The starting design is a nanobody with no settled position on its target, ejaculatory bulb-specific protein 3-like from Nesoprosopis.

Target: MRCYIVLLTLSLLACTYAQDRYSDRYDNIDILSILGNEQQRNEYYNCLMGMGPCVTEAQNYFKGIFPEMITTNCRKCTPRQNVYLFMVQNWYQRNQPERWTALVNRMNSIQQQSQPSGT

Starting nanobody: QVQLQESGGGLVQAGGSLRLSCAASGTIFSIYSFGWYRQAPGKERELVAGIARSGDTLYADSVKSRFTISRDNAKNTVYLQMNSLKPEDTAVYYCAARNPSLPNGFYWGQGTQVTVSS

In silico complex, binder last:
Amino acid sequence: MRCYIVLLTLSLLACTYAQDRYSDRYDNIDILSILGNEQQRNEYYNCLMGMGPCVTEAQNYFKGIFPEMITTNCRKCTPRQNVYLFMVQNWYQRNQPERWTALVNRMNSIQQQSQPSGT
Amino acid sequence: QVQLQESGGGLVQAGGSLRLSCAASGTIFSIYSFGWYRQAPGKERELVAGIARSGDTLYADSVKSRFTISRDNAKNTVYLQMNSLKPEDTAVYYCAARNPSLPNGFYWGQGTQVTVSS
Repeated sequence: MRCYIVLLTLSLLACTYAQDRYSDRYDNIDILSILGNEQQRNEYYNCLMGMGPCVTEAQNYFKGIFPEMITTNCRKCTPRQNVYLFMVQNWYQRNQPERWTALVNRMNSIQQQSQPSGT
Repeated sequence: QVQLQESGGGLVQAGGSLRLSCAASGTIFSIYSFGWYRQAPGKERELVAGIARSGDTLYADSVKSRFTISRDNAKNTVYLQMNSLKPEDTAVYYCAARNPSLPNGFYWGQGTQVTVSS
């Protein structure tokens, strides 16, 4: 997503002031509680991997943006989403590094398939 | 493999300023994004400021316009300039390096205490 600069309008100024970030609509999840609960953690993991259903709106939303989050190093993340990714990556690297590697590989694969045609 | 060392914390009166430094070693600095996080006792660790590989920055609303993150790729160092400090800024401040496209691409520093007295 990008904003085009159209000279001489206030709507362009409002557009150029807006940061290109993901929605913060689901930035109210308790990531530490999810990571500490095996059932909730696996539900999210399986949703992101395409190995199980995404049962909440938050899960569906994060599934949609997670490939870009991973492959761009969270370029468009809100501050809270940056915290989420740091906590998630830290937890998995410490506790289940093989599952983290599988997730990263899956996200890289998905993002390559969904990238727009290059210029 | 990345080692992060914060410095510059301390005690400061409200309204004062501090500059935190985070020296990175052990890997290619330029492929990482960096963040400054803080954690007050009994609270969740929160992102305060982030800086991408490109130099793009982001800030928590609570520190916007008061804090400035920067990076110096030649010195492998990330900075946090903290101005107009308030007692609620009191916390341990952590530097973090991240590249989530790498399975082991996430590191925390040891943390540095910032205490703002009224």

All structures and binding outcomes here come from a structure prediction model, not from experiment. Residues are numbered sequentially along each chain, without an antibody numbering scheme. Each mutant changes one nanobody residue in the baseline, the best design so far.

## Position 56

What does glycine in place of Asp56 do?

Prediction: The modelled interaction gets weaker. This CDR2 mutation removes a charge and loosens the backbone, but neither version docks reliably, so contacts cannot explain the result.

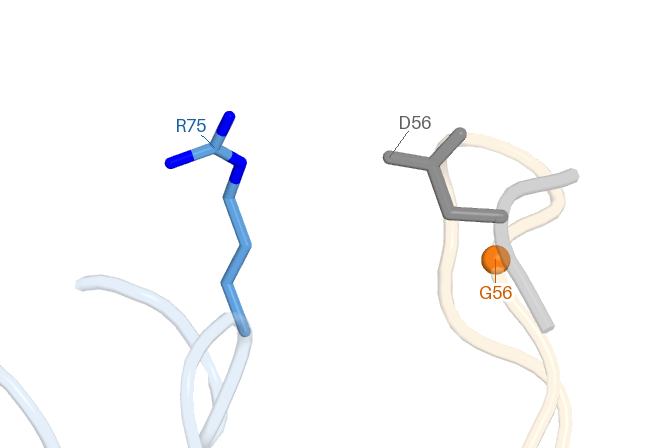
Glycine (orange) in place of Asp56 (gray), with the target's Arg75 (blue). Dashes in these pictures mark polar contacts in a single prediction; some don't hold up in repeat predictions, and the text doesn't count them.

## Position 98

How does lysine in place of Arg98 fare?

Prediction: It comes out behind. Lysine keeps the positive charge in CDR3 with fewer hydrogen-bonding options, and the nanobody's placement stays uncertain.

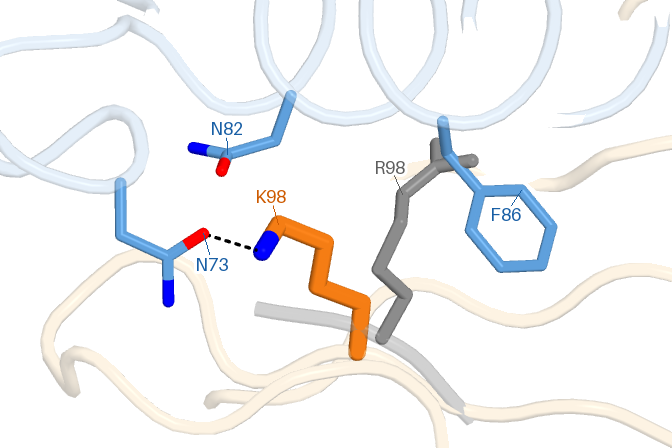
Lysine in place of Arg98, with target Asn73, Asn82 and Phe86, the old binder overlaid on the new pose.

## Position 58

What about lysine in place of Leu58?

Prediction: The modelled interaction weakens. A hydrophobic CDR2 side chain becomes charged, with no dependable interface to interpret.

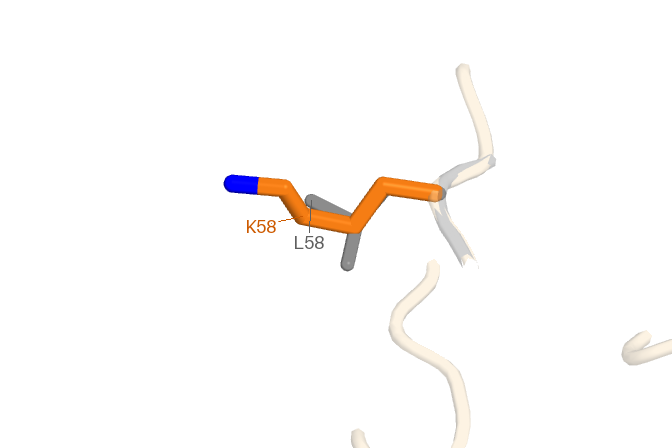
Lysine in place of Leu58, the old binder overlaid on the new pose.

## Position 33

What happens with histidine in place of Ser33?

Prediction: This mutant falls behind. With either a small hydroxyl or a larger ring at this CDR1 site, the complex remains ill defined.

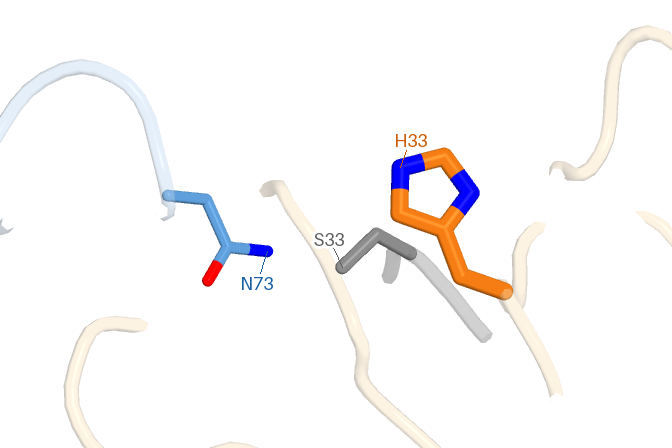
Histidine in place of Ser33, with target Asn73.

## Position 58 again

What does phenylalanine in place of Leu58 do?

Prediction: The modelled interaction gets far stronger. The previously unsettled nanobody takes a definite position, with Phe58 against the target's Pro79, Asn82, Val83 and Phe86. A broad aromatic ring probably covers this largely hydrophobic helix face better than leucine or lysine can. This mutant becomes the baseline.

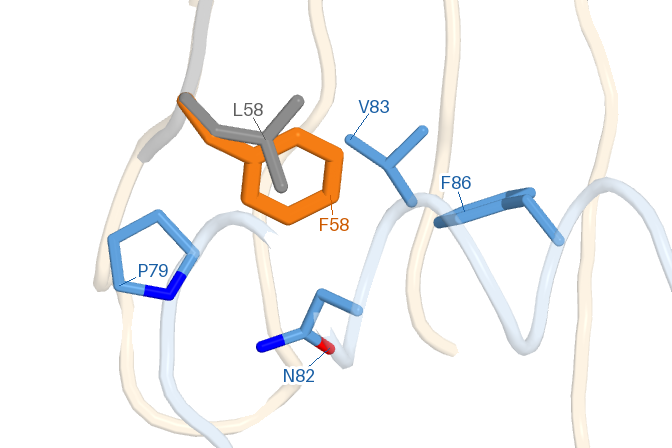
Phenylalanine in place of Leu58, with target Pro79, Asn82, Val83 and Phe86, the old binder overlaid on the new pose.

## Position 53

How does tyrosine in place of Arg53 fare?

Prediction: It comes out far behind. In CDR2, arginine only grazes the target's Asn73, whereas tyrosine lies against Asn73 and Arg75 and hydrogen-bonds to the Thr72 backbone.

CDR3 rearranges, however. Its Phe106 leaves target Phe86, its Gly105 switches a backbone hydrogen bond from target Gln93 to Gln89, and its Arg98 meets that same Gln89. This shift may outweigh the local gains.

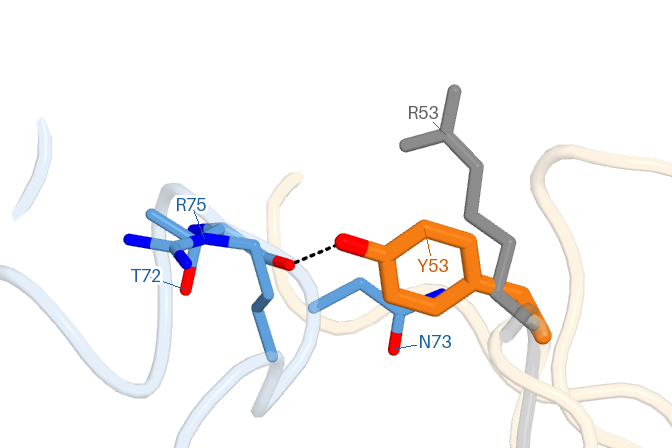
Tyrosine in place of Arg53, with target Thr72, Asn73 and Arg75.

## Position 56 again

What about tyrosine in place of Asp56?

Prediction: The result is a weaker modelled interaction. Aspartate forms a salt bridge with target Arg21. Tyrosine instead rests on target Pro79, while the nanobody's Arg53 settles against target Asn73. The added packing apparently does not repay the lost charge pair.

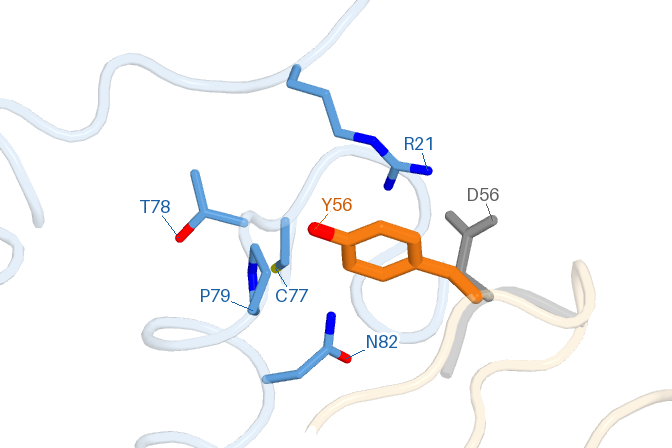
Tyrosine in place of Asp56, with target residues including Arg21 and Pro79.

## Position 100

What happens with histidine in place of Pro100?

Prediction: The modelled interaction weakens sharply. Proline nestles against the target's Ile70, Asn73 and Leu85, and with histidine the nanobody no longer docks reliably. Proline's compact, rigid ring may both fit this patch and hold CDR3 in shape.

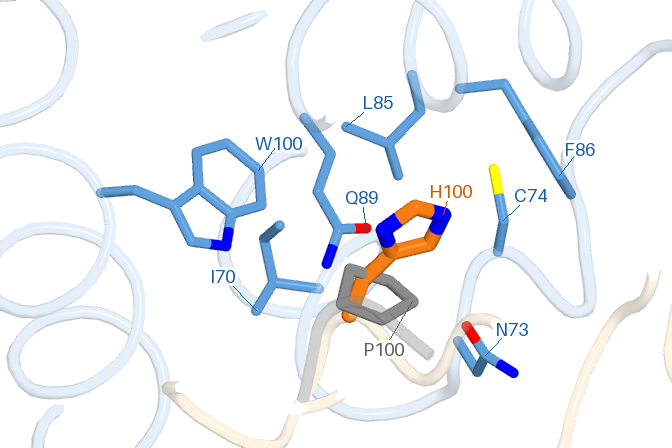
Histidine in place of Pro100, with target residues including Ile70, Asn73 and Leu85.

## Position 105

How does asparagine in place of Gly105 fare?

Prediction: This mutant lands far behind. Glycine's backbone hydrogen-bonds to target Gln93, while asparagine leaves the complex without a clear arrangement. The loop may need glycine's flexibility, or lack room for a side chain.

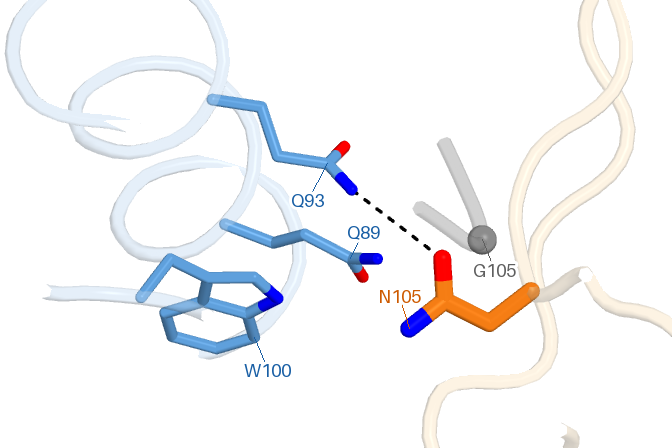
Asparagine in place of Gly105, with target Gln89, Gln93 and Trp100.

## Position 31

What does valine in place of Ile31 do?

Prediction: The two come out about level, and the baseline keeps isoleucine. Either residue hydrogen-bonds to target Asn73 through its own backbone, which is probably why trimming a carbon matters little.

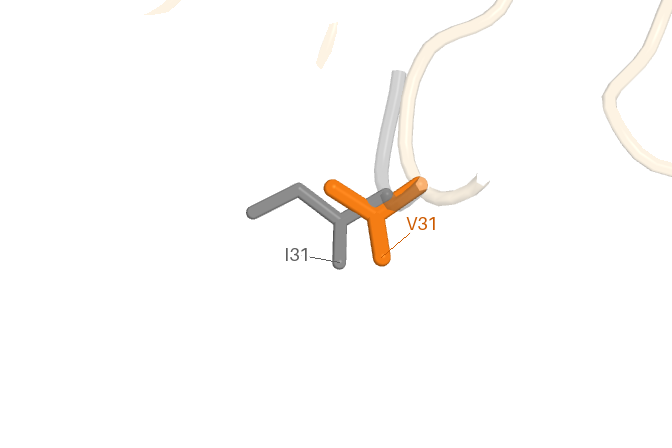
Valine in place of Ile31.

## Position 101

What about leucine in place of Ser101?

Prediction: The modelled interaction gets much weaker. Serine sits against target Thr71, and its backbone hydrogen-bonds to the target's Ile70 backbone and Asn108. Leucine merely brushes those residues and Val104.

The nanobody's Pro103 also loses its hold on target Thr101 and Val104, although its Arg53 gains contact with target Asn73. The extra bulk seems to lift CDR3 away.

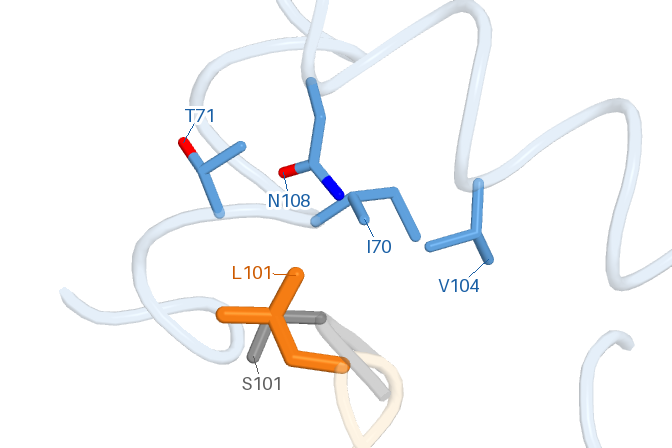
Leucine in place of Ser101, with target Ile70, Thr71, Val104 and Asn108.

## Position 33 again

With Phe58 now in the nanobody, how does histidine in place of Ser33 fare?

Prediction: It trails the baseline by a wide margin. Both residues touch target Phe86, and histidine adds a hydrogen bond to target Asn73. Yet the nanobody's Arg98 loses its own bond to Asn73, its Phe106 leaves target Phe86, and its Gly105 trades target Gln93 for Gln89. As with tyrosine at position 53, a new local bond may come at the price of disturbing CDR3.

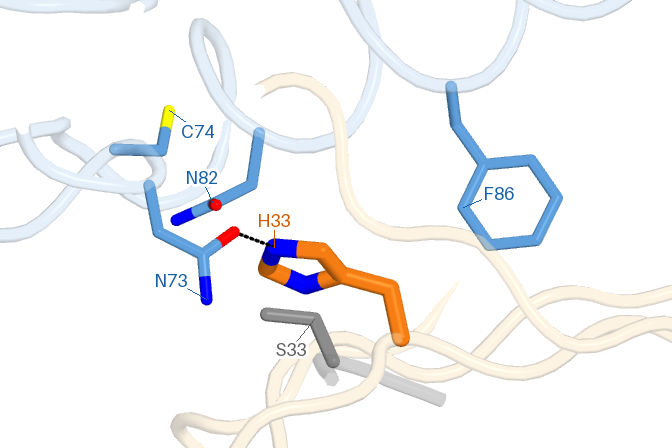
Histidine in place of Ser33, with target Asn73, Cys74, Asn82 and Phe86.

## Position 52

What happens with threonine in place of Ala52?

Prediction: The mutant comes out ahead. Alanine has no consistent partner, while threonine lightly touches target Asn82, and the neighbouring Arg53 now rests against target Asn73. The branched side chain may help seat CDR2, though such modest changes only partly explain the gain. Thr52 joins Phe58 in the baseline.

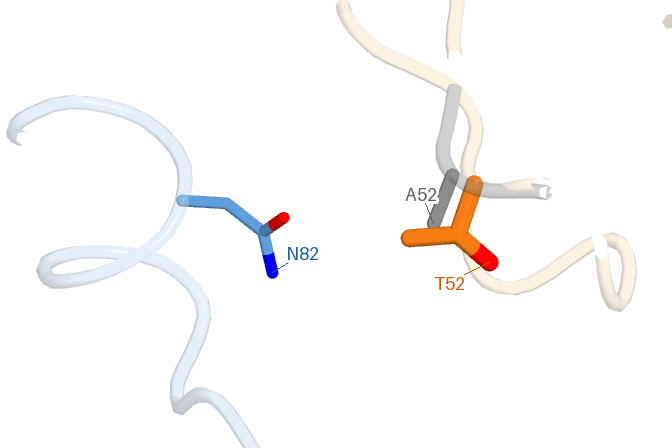
Threonine in place of Ala52, with target Asn82.

## Position 103

What does leucine in place of Pro103 do?

Prediction: The modelled interaction becomes far weaker. Leucine keeps proline's contacts with target Thr101 and Val104. Elsewhere, the nanobody's Asn99 meets target Asn73, and its Phe106 loses a backbone hydrogen bond to target Gln93. Proline's value may lie in restraining the loop.

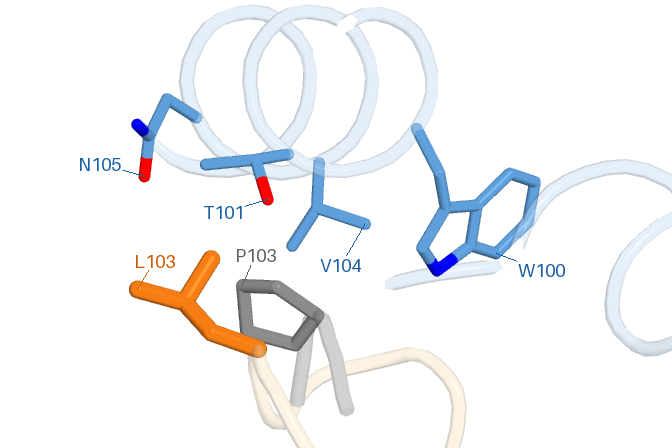
Leucine in place of Pro103, with target Trp100, Thr101, Val104 and Asn105.

## Position 103 again

What about tyrosine in place of Pro103?

Prediction: It finishes far behind. Tyrosine retains the packing against target Thr101 and Val104 and adds a hydrogen bond to Asn105, so the contacts do not explain the loss. Like leucine, it lacks proline's backbone constraint, a plausible common cause.

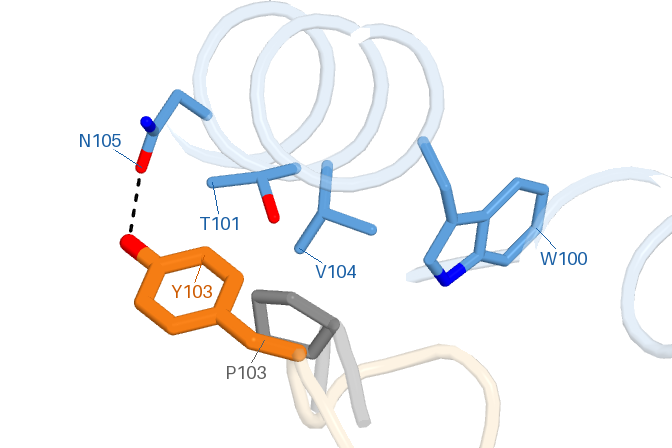
Tyrosine in place of Pro103, with target Trp100, Thr101, Val104 and Asn105.

## Position 98 again

How does leucine in place of Arg98 fare?

Prediction: The modelled interaction strengthens. Arginine hydrogen-bonds to the target's Asn73 and Asn82 and leans on Leu85 and Phe86. Leucine gives up those bonds and lies further along the helix, against Phe86, Gln89 and Asn90.

The nanobody's framework residue Tyr37 moves from target Phe86 to Asn90 and Arg94, hydrogen-bonding to the former. Its Leu47 loses target Val83, and its Asp56 loses the salt bridge to target Arg21. A shorter, uncharged side chain may be easier to bury against this helix, letting the interface resettle. Leu98 is kept.

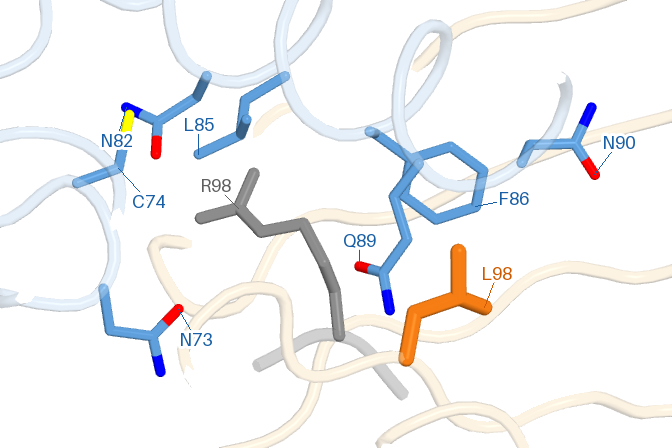
Leucine in place of Arg98, with target residues including Asn73, Asn82, Phe86, Gln89 and Asn90.

## What this target wants

The best design combines Thr52, Phe58 and Leu98. It comes out far ahead of the start in the prediction and has a well-defined modelled interface.

Final nanobody: QVQLQESGGGLVQAGGSLRLSCAASGTIFSIYSFGWYRQAPGKERELVAGITRSGDTFYADSVKSRFTISRDNAKNTVYLQMNSLKPEDTAVYYCAALNPSLPNGFYWGQGTQVTVSS

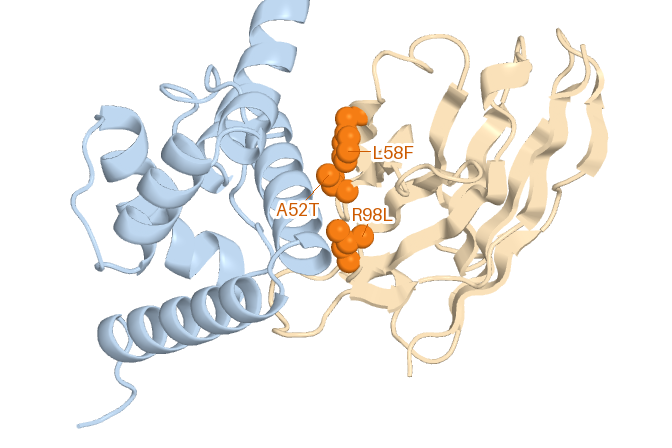
The final complex, with the target pale blue, the nanobody pale orange and the mutated side chains as orange spheres.

The predictions favor hydrophobic coverage of the target helix around Val83, Phe86 and Met87. On the nanobody, that means an aromatic ring at 58 and leucine at 98, supported by threonine at 52 and the framework's Tyr37 and Leu47.

They also favor small or rigid residues in CDR3. The nanobody's Pro100 ends up against target Leu85 and Trp100, and its Pro103 against target Thr101 and Val104. Its Ser101 hydrogen-bonds to the target backbone at Ile70 and Asn73, and its Gly105 backbone to target Gln89. Elsewhere in the nanobody, serine at 33, arginine at 53 and aspartate at 56 outperform the replacements tried, while 31 accepts isoleucine or valine.

The main thing to avoid is added bulk at 33, 100, 101, 103 or 105. Even where a larger side chain makes a new hydrogen bond there, the predicted interaction gets weaker.